Designing a minibinder against a DUF3467 domain protein

A phenylalanine on a β-strand, set among leucines and an isoleucine, marked the binding site on the target, a DUF3467 domain-containing protein from Rhodospirillales. The binder was a helical protein of 90 residues. All structures and outcomes were computed rather than measured, each effect coming from a comparison of modelled interfaces.

Target: MGSDVVIEKEMGISHTEFFRNIPRVLGEDFSKQTDRVILEGDDKSLVISISEQGERRIALFVLPVTCVTLTFKGYGEAEITKTIKAFDRAFQRGGG

Starting binder: ESAYERLYRLLKRFRDEVRRLEEEGRIDEQMRNTLEVIREGLLELAEAAGNERAYREAMARIRKRLSKYVSPETTERILEQFRKIIRRLQ

In silico complex, binder last:
């Protein structure tokens, strides 16, 4: 069975925060484009795409919002789970 | 209406809007952490009202706490929003 897995996340981050933190998830060997990062491997790929940056108003505060889409091709379920945990950990701490 | 009453209404509105977004599944953990810093910061700044040293110290603490979760650009935008809001509460 082909295993293209798509995971969508609405995240309270800016594009700057996304690109600053993504090496903690993917290491240094990914390709960067304006609206995505791409990690290619043997017979597999991971593309992480970002929406245009939006905003959310909460009372009188305006905070950034970016929708992030992770597209796994050729990954096994254990690899996907490990990657998502690393992704969540990297972005829960805001790059620190 | 007093500054204290305005602060209470703002904090209630803030809490209610956060709760609504949580119920919709629209708040990730990073945003939750940032919102908690903001909530605590509003209280600290209101308590510093009329004392410039206390105000500067509170703003410095808020900046440090925000930097754990958001970029420098977002930190400075939030701090400016704090400045505008606190001026209105006083």
């Amino acid at each position: 069975m082909g295993s293209d897995v798509v995971i969508e996340k609405e995240m309270g981050i800016s594009h700057t925060e996304f690109f600053r933190n993504i090496p903690r998830v993917l290491g240094e060997d990914f390709s960067k484009q304006t609206d995505r990062v791409i990690l290619e491997g043997d017979d597999k790929s991971l593309v992480i795409s970002i929406s245009e940056q939006g905003e959310r108003r909460i009372a009188l505060f305006v905070l950034p919002v970016t929708c992030v889409t992770l597209t796994f091709k050729g990954y096994g379920e254990a690899e996907i789970t490990k990657t998502i945990k690393a992704f969540d950990r990297a972005f829960q701490r805001g790059g620190g | 209406e007093s500054a204290y009453e305005r602060l209470y209404r703002l904090l209630k509105r803030f809490r209610d809007e956060v709760r609504r977004l949580e119920e919709e599944g629209r708040i990730d953990e990073q945003m939750r952490n940032t919102l908690e810093v903001i909530r605590e910061g509003l209280l600290e700044l209101a308590e510093a009202a009329g004392n410039e040293r206390a105000y500067r110290e509170a703003m410095a603490r808020i900046r440090k706490r925000l930097s754990k979760y958001v970029s420098p650009e977002t930190t400075e935008r939030i701090l400016e929003q704090f400045r505008k809001i606190i001026r209105r509460l006083q």

1. The first variant was E17W/Y69D/I78L. Binder E17, in helix 1, hydrogen-bonded to the backbone of target A59, Y69 grazed target Q92 and G94, and I78 lay against target F61 and L63. Adding these mutations was predicted to make binding much weaker. D69 paired with target R93, but W17 lost the hydrogen bond, and both L78 and binder F14 left target F61. The bulky tryptophan may have disturbed the packing, though its effect was not isolated.

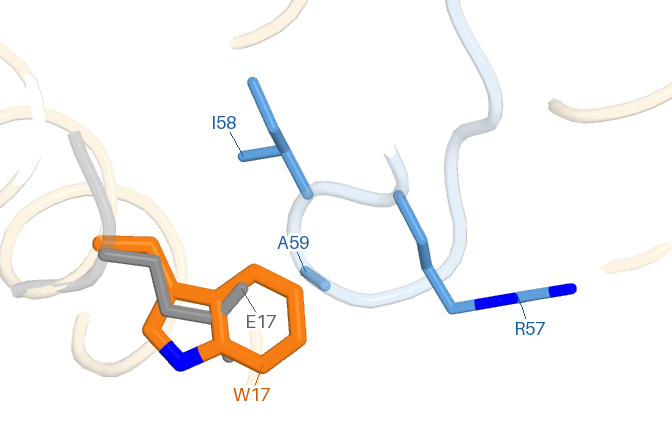
E17W beside target R57, I58 and A59, with the old side chain gray, the new one orange and the target blue. Here and below, any dashes link polar atoms that lie close in one sampled model; the text counts only contacts that most of the models share.

2. L42E replaced a helix 2 leucine that rested on target F61. Under this mutation, predicted binding was essentially unaffected. The glutamate still reached the ring, suggesting an edge position where its charge could remain in water.

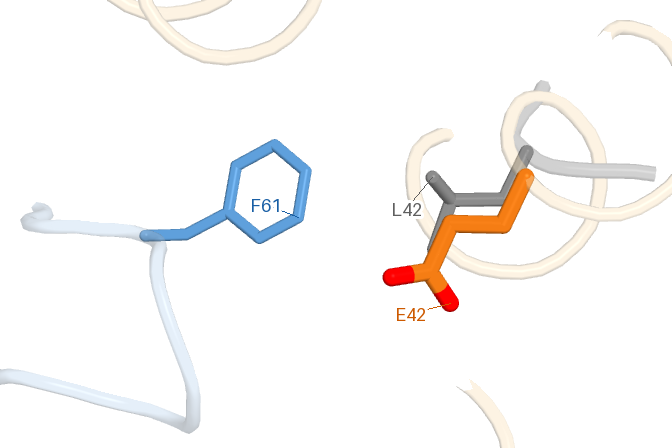
L42E with target F61.

3. In L10W/L35W/V70I, the original L10 touched target L60, L35 lay on target I58 and L63, and V70 brushed target E17. In silico, the combination lowered affinity. W35 spread onto target R56 and F61, while binder L21 left target I58 and backbone hydrogen bonds to target R56 and A59 disappeared. The large ring may have wedged its neighbours away.

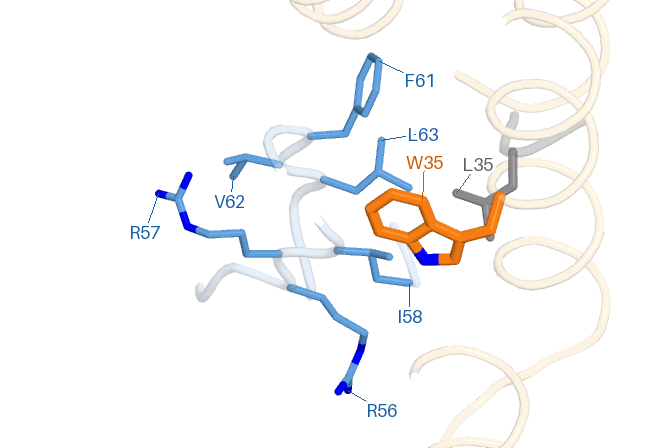
L35W among target R56, I58, F61 and L63.

4. E17D/L35H/L42Y altered the binder's link to the target A59 backbone and the leucines covering target I58, L63 and F61. These mutations were expected to weaken binding greatly. D17 kept the hydrogen bond and Y42 still met target F61, but H35 lost target L63 and binder F14 lost target F61. A polar histidine in a hydrophobic patch was a plausible, unproven cause.

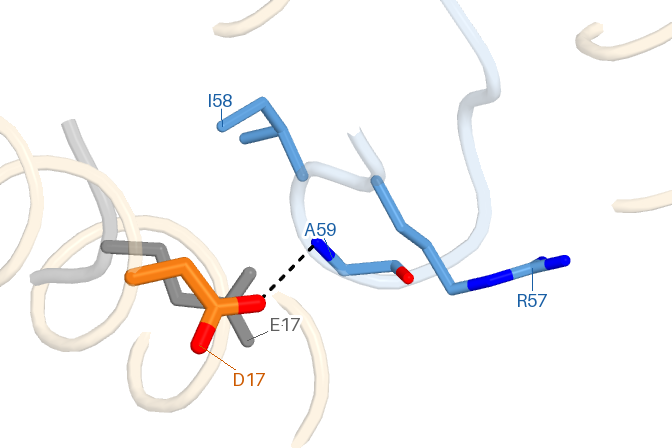
E17D near target R57, I58 and A59.

5. L21I changed a helix 1 leucine lying against target R56 and I58. With isoleucine there, computed binding was about the same. Both contacts survived, as might be expected of a side chain so similar in size and hydrophobicity.

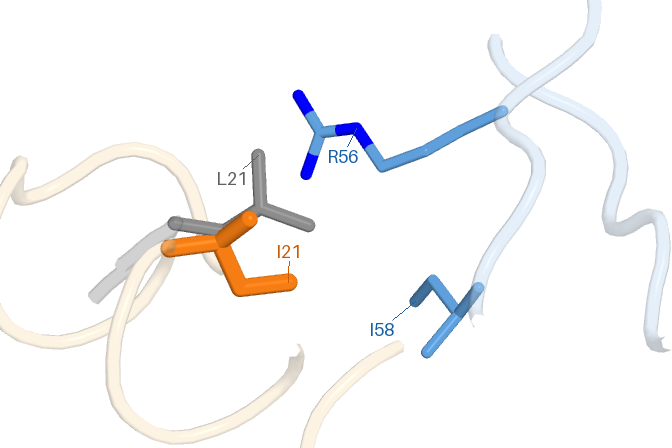
L21I against target R56 and I58.

6. L10T/R26A/L42S shortened the leucines on target L60 and F61, along with a loop arginine that formed a salt bridge with target E10 and a backbone hydrogen bond with target R56. Modelled affinity fell. All three replacements made only glancing contact, and the arginine's polar links were gone. Losing these links probably mattered, although the leucine mutations may have contributed.

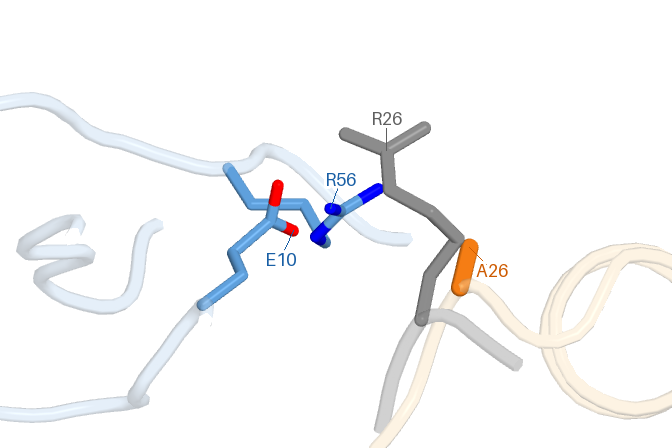
R26A with target E10 and R56.

7. D28P replaced an aspartate, in the loop before helix 2, that hydrogen-bonded to the backbone of target G12. Adding it was predicted to tighten binding, and this variant became the best design so far. P28 nestled against target E10, M11 and G12, while binder Q30 moved onto target M11 and took up hydrogen bonding to G12. Proline may have stiffened the loop while removing a negative charge near target E10.

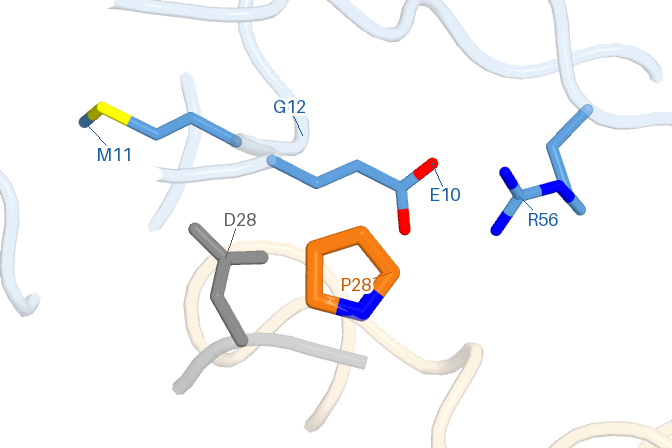
D28P alongside target E10, M11, G12 and R56.

8. F14V/P28Y/V70N changed the new proline, a helix 1 phenylalanine spanning target I58, A59 and F61, and a loop valine on target G95. Under these mutations, predicted binding was far worse. V14 reached only target I58, Y28 lay along target E8, K9 and E10, and backbone hydrogen bonds to target R56 and A59 were lost. A gap at position 14 and a displaced loop could each have been responsible.

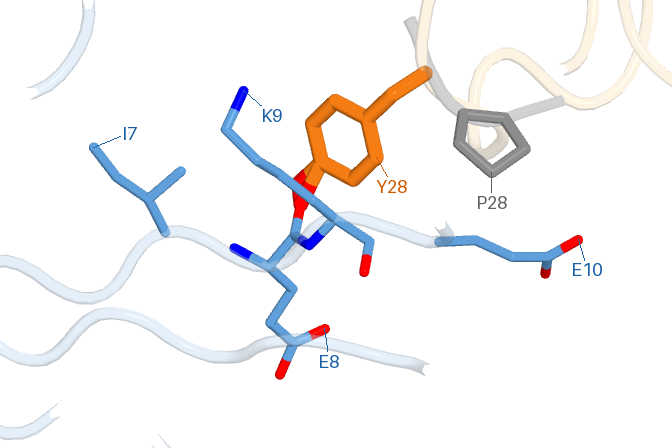
P28Y near target E8, K9 and E10, with the old binder laid onto the new pose.

9. F14W enlarged the same binder ring over target I58, A59 and F61. In silico, affinity hardly changed. W14 held target I58 and F61, although binder L35 slipped off target I58 and L63. A larger aromatic apparently covered the patch adequately at some cost to its neighbour.

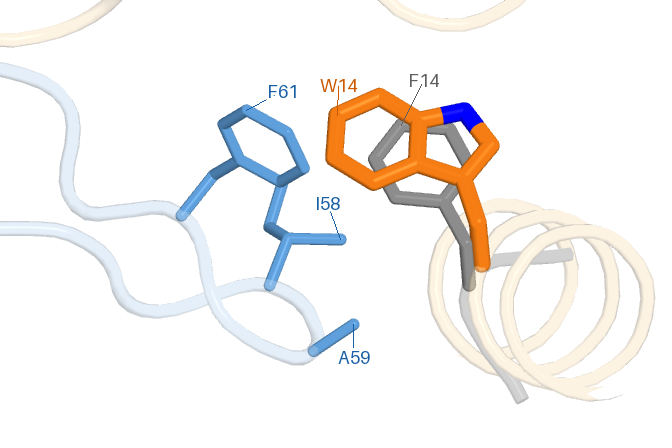
F14W over target I58, A59 and F61.

10. In Y69W/E73D/R77K, the original Y69 skimmed the target's C-terminal tail, E73 grazed target T16 and R20, and R77 formed a salt bridge with target E55. The set was expected to make little difference to binding. W69 remained marginal, and neither D73 nor K77 kept a steady contact. The salt bridge, presumably exposed to water, seemed to contribute little.

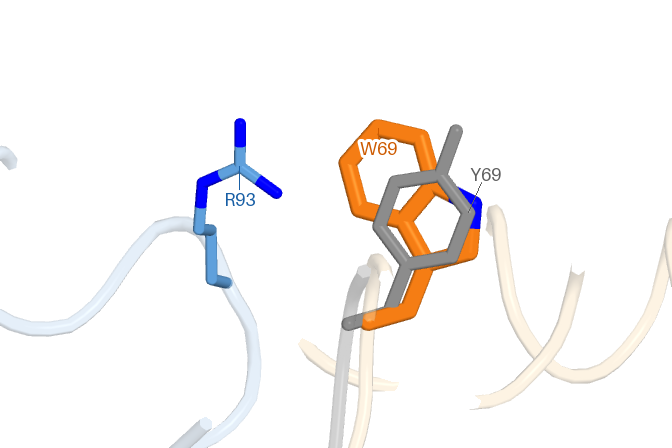
Y69W near target R93.

11. R13K/V18L/I38E altered R13, resting on target A59, V18, just reaching target I58, and I38, in helix 2 against target F61 and L63. Computed binding was much worse. K13 kept its contact, L18 had no steady partner, and E38 lost target L63. Burying a carboxylate between hydrophobic side chains was the likeliest cost, though it was not tested alone.

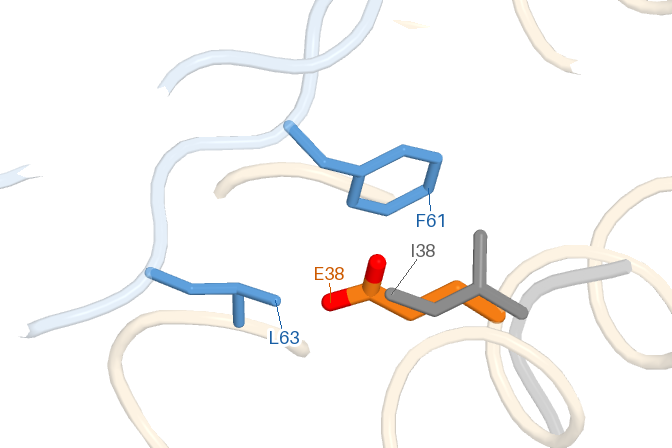
I38E with target F61 and L63.

12. S71Y replaced a loop serine that touched target E17 and hydrogen-bonded to it through its backbone. Modelled affinity stayed about level. Y71 traded that bond for one to target G94 and also met target R93, while other binder residues reached target G95 and G96. This glycine-rich tail was probably too flexible to reward extra contact.

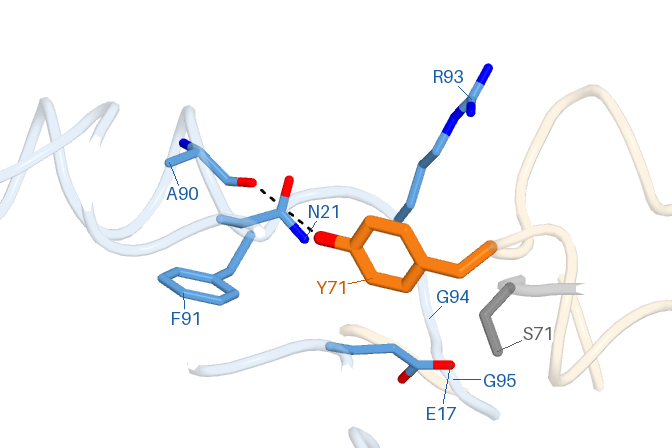
S71Y among target E17, F91, R93, G94 and G95.

13. S71A removed the hydroxyl from the same serine beside target E17. It was predicted to leave binding much as before. A71 retained both the contact and the backbone hydrogen bond, which needed no hydroxyl.

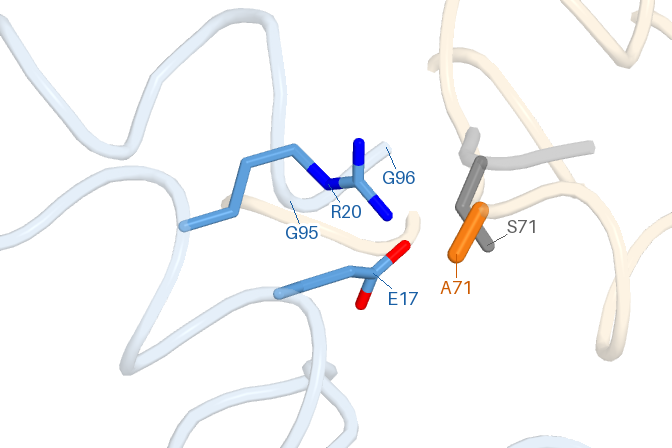
S71A near target E17 and R20.

14. L10D put a charge in place of the helix 1 leucine on target L60. Under this mutation, expected binding was largely unchanged. D10 scarcely reached that residue, suggesting that the original contact was peripheral.

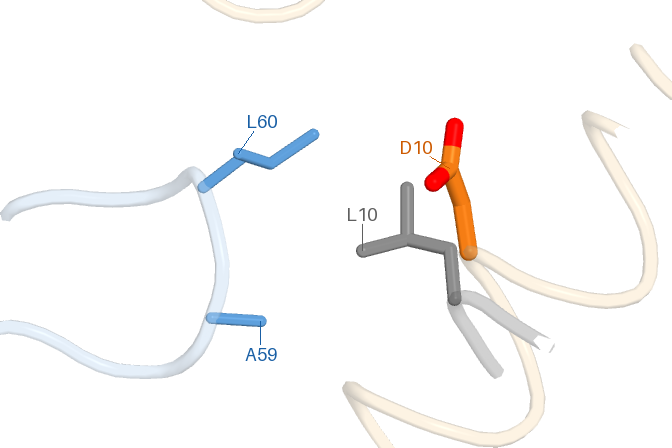
L10D beside target A59 and L60.

15. E17A truncated the binder glutamate that touched target I58 and A59 and hydrogen-bonded to the latter's backbone. In silico, affinity was little altered. A17 kept only target I58. The hydrogen bond thus appeared dispensable, and its loss alone was unlikely to explain the earlier setbacks.

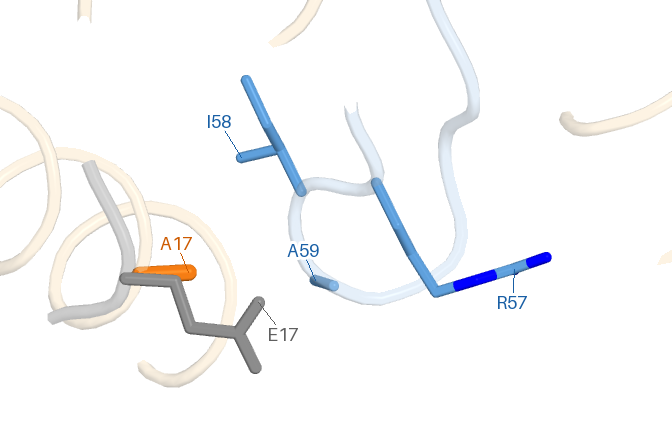
E17A next to target R57, I58 and A59.

16. I78L changed the helix 4 isoleucine on target F61 and L63. On its own, it was expected to make no real difference to binding. The similarly sized leucine preserved both contacts, which pointed to E17W, Y69D or a combined effect as the trouble in variant 1.

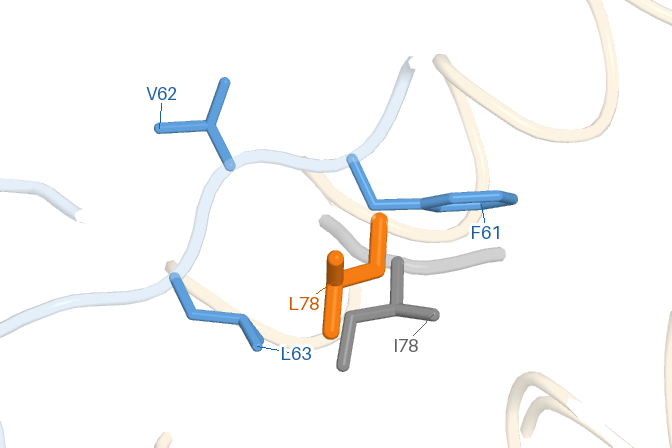
I78L against target F61, V62 and L63.

17. V70A/R77E/K84S altered the valine on target G95, the arginine paired with target E55, and a helix 4 lysine with no steady partner. Predicted binding was better, making this the best design so far. A70 only brushed target R93, and neither E77 nor S84 held a steady contact. The contacts did not explain the gain, and no single mutation could be credited.

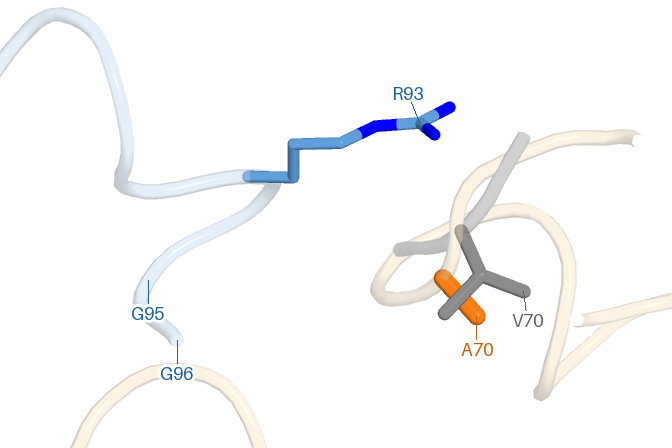
V70A near target R93, G95 and G96.

18. In Q30N/P72W/I85F, the original Q30 lay along target M11, G12 and I13, P72 grazed target R20, and I85 touched target L60 and F61. Computed affinity dropped. N30 kept a hydrogen bond to target G12 but shifted toward target F91 and Q92, W72 found no steady partner, and F85 lost target F61. Looser packing at position 30 or 85 may have been the cause.

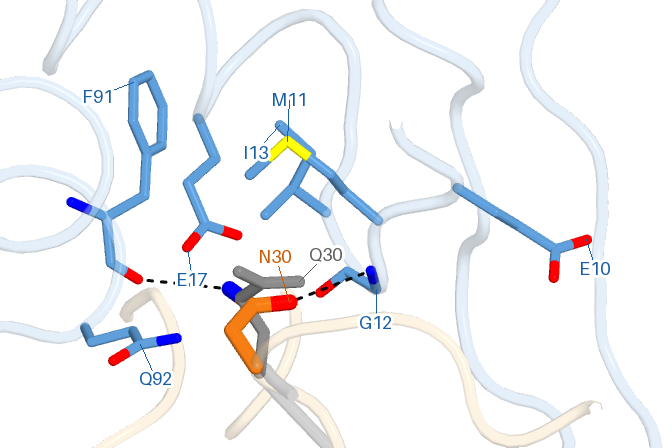
Q30N among target M11, G12, I13, F91 and Q92.

19. E17D shortened the binder glutamate bonded to the backbone of target A59. Added alone, it was predicted to leave binding about the same. D17 preserved the bond and touched target I58, suggesting that the loss in variant 4 owed more to L35H or L42Y.

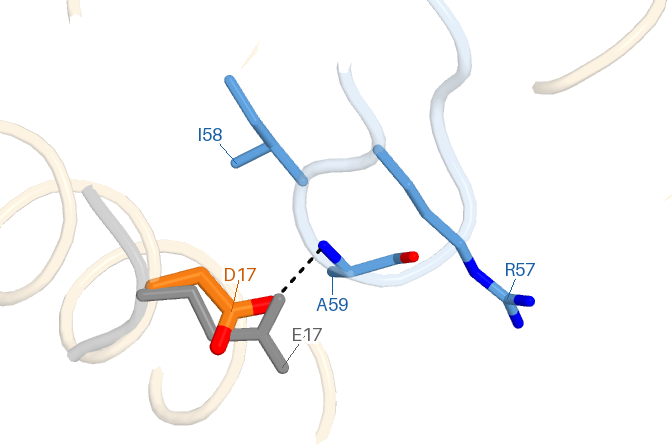
E17D beside target R57, I58 and A59.

The best design overall was variant 17, carrying D28P/V70A/R77E/K84S. It was predicted to bind far better than the starting design, with a confidently modelled interface.

Final binder: ESAYERLYRLLKRFRDEVRRLEEEGRIPEQMRNTLEVIREGLLELAEAAGNERAYREAMARIRKRLSKYASPETTEEILEQFRSIIRRLQ

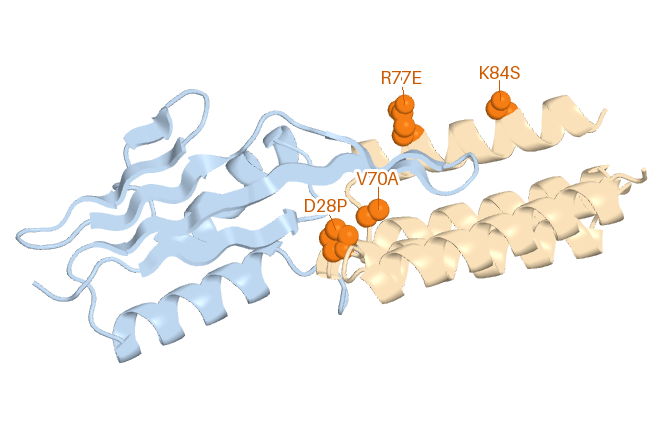
The final complex, with the target pale blue, the binder pale orange and side chains that differ from the start as orange spheres.

The predictions favored hydrophobic cover for target I58, F61 and L63: an aromatic at binder position 14 and medium-sized aliphatic residues at 21, 35, 38, 78 and 85. Beside target E10 to I13, they favored proline at binder position 28, the only mutation to improve predicted binding alone, accompanied by R26 and Q30. Binder positions 10, 17, 42 and 71 tolerated individual changes, and extra contact with the target's tail brought no clear benefit. The changes to avoid, inferred from combined mutations, were a small residue at binder position 14, a bulky or polar one at 35, a charge at 38, and loss of R26 or P28.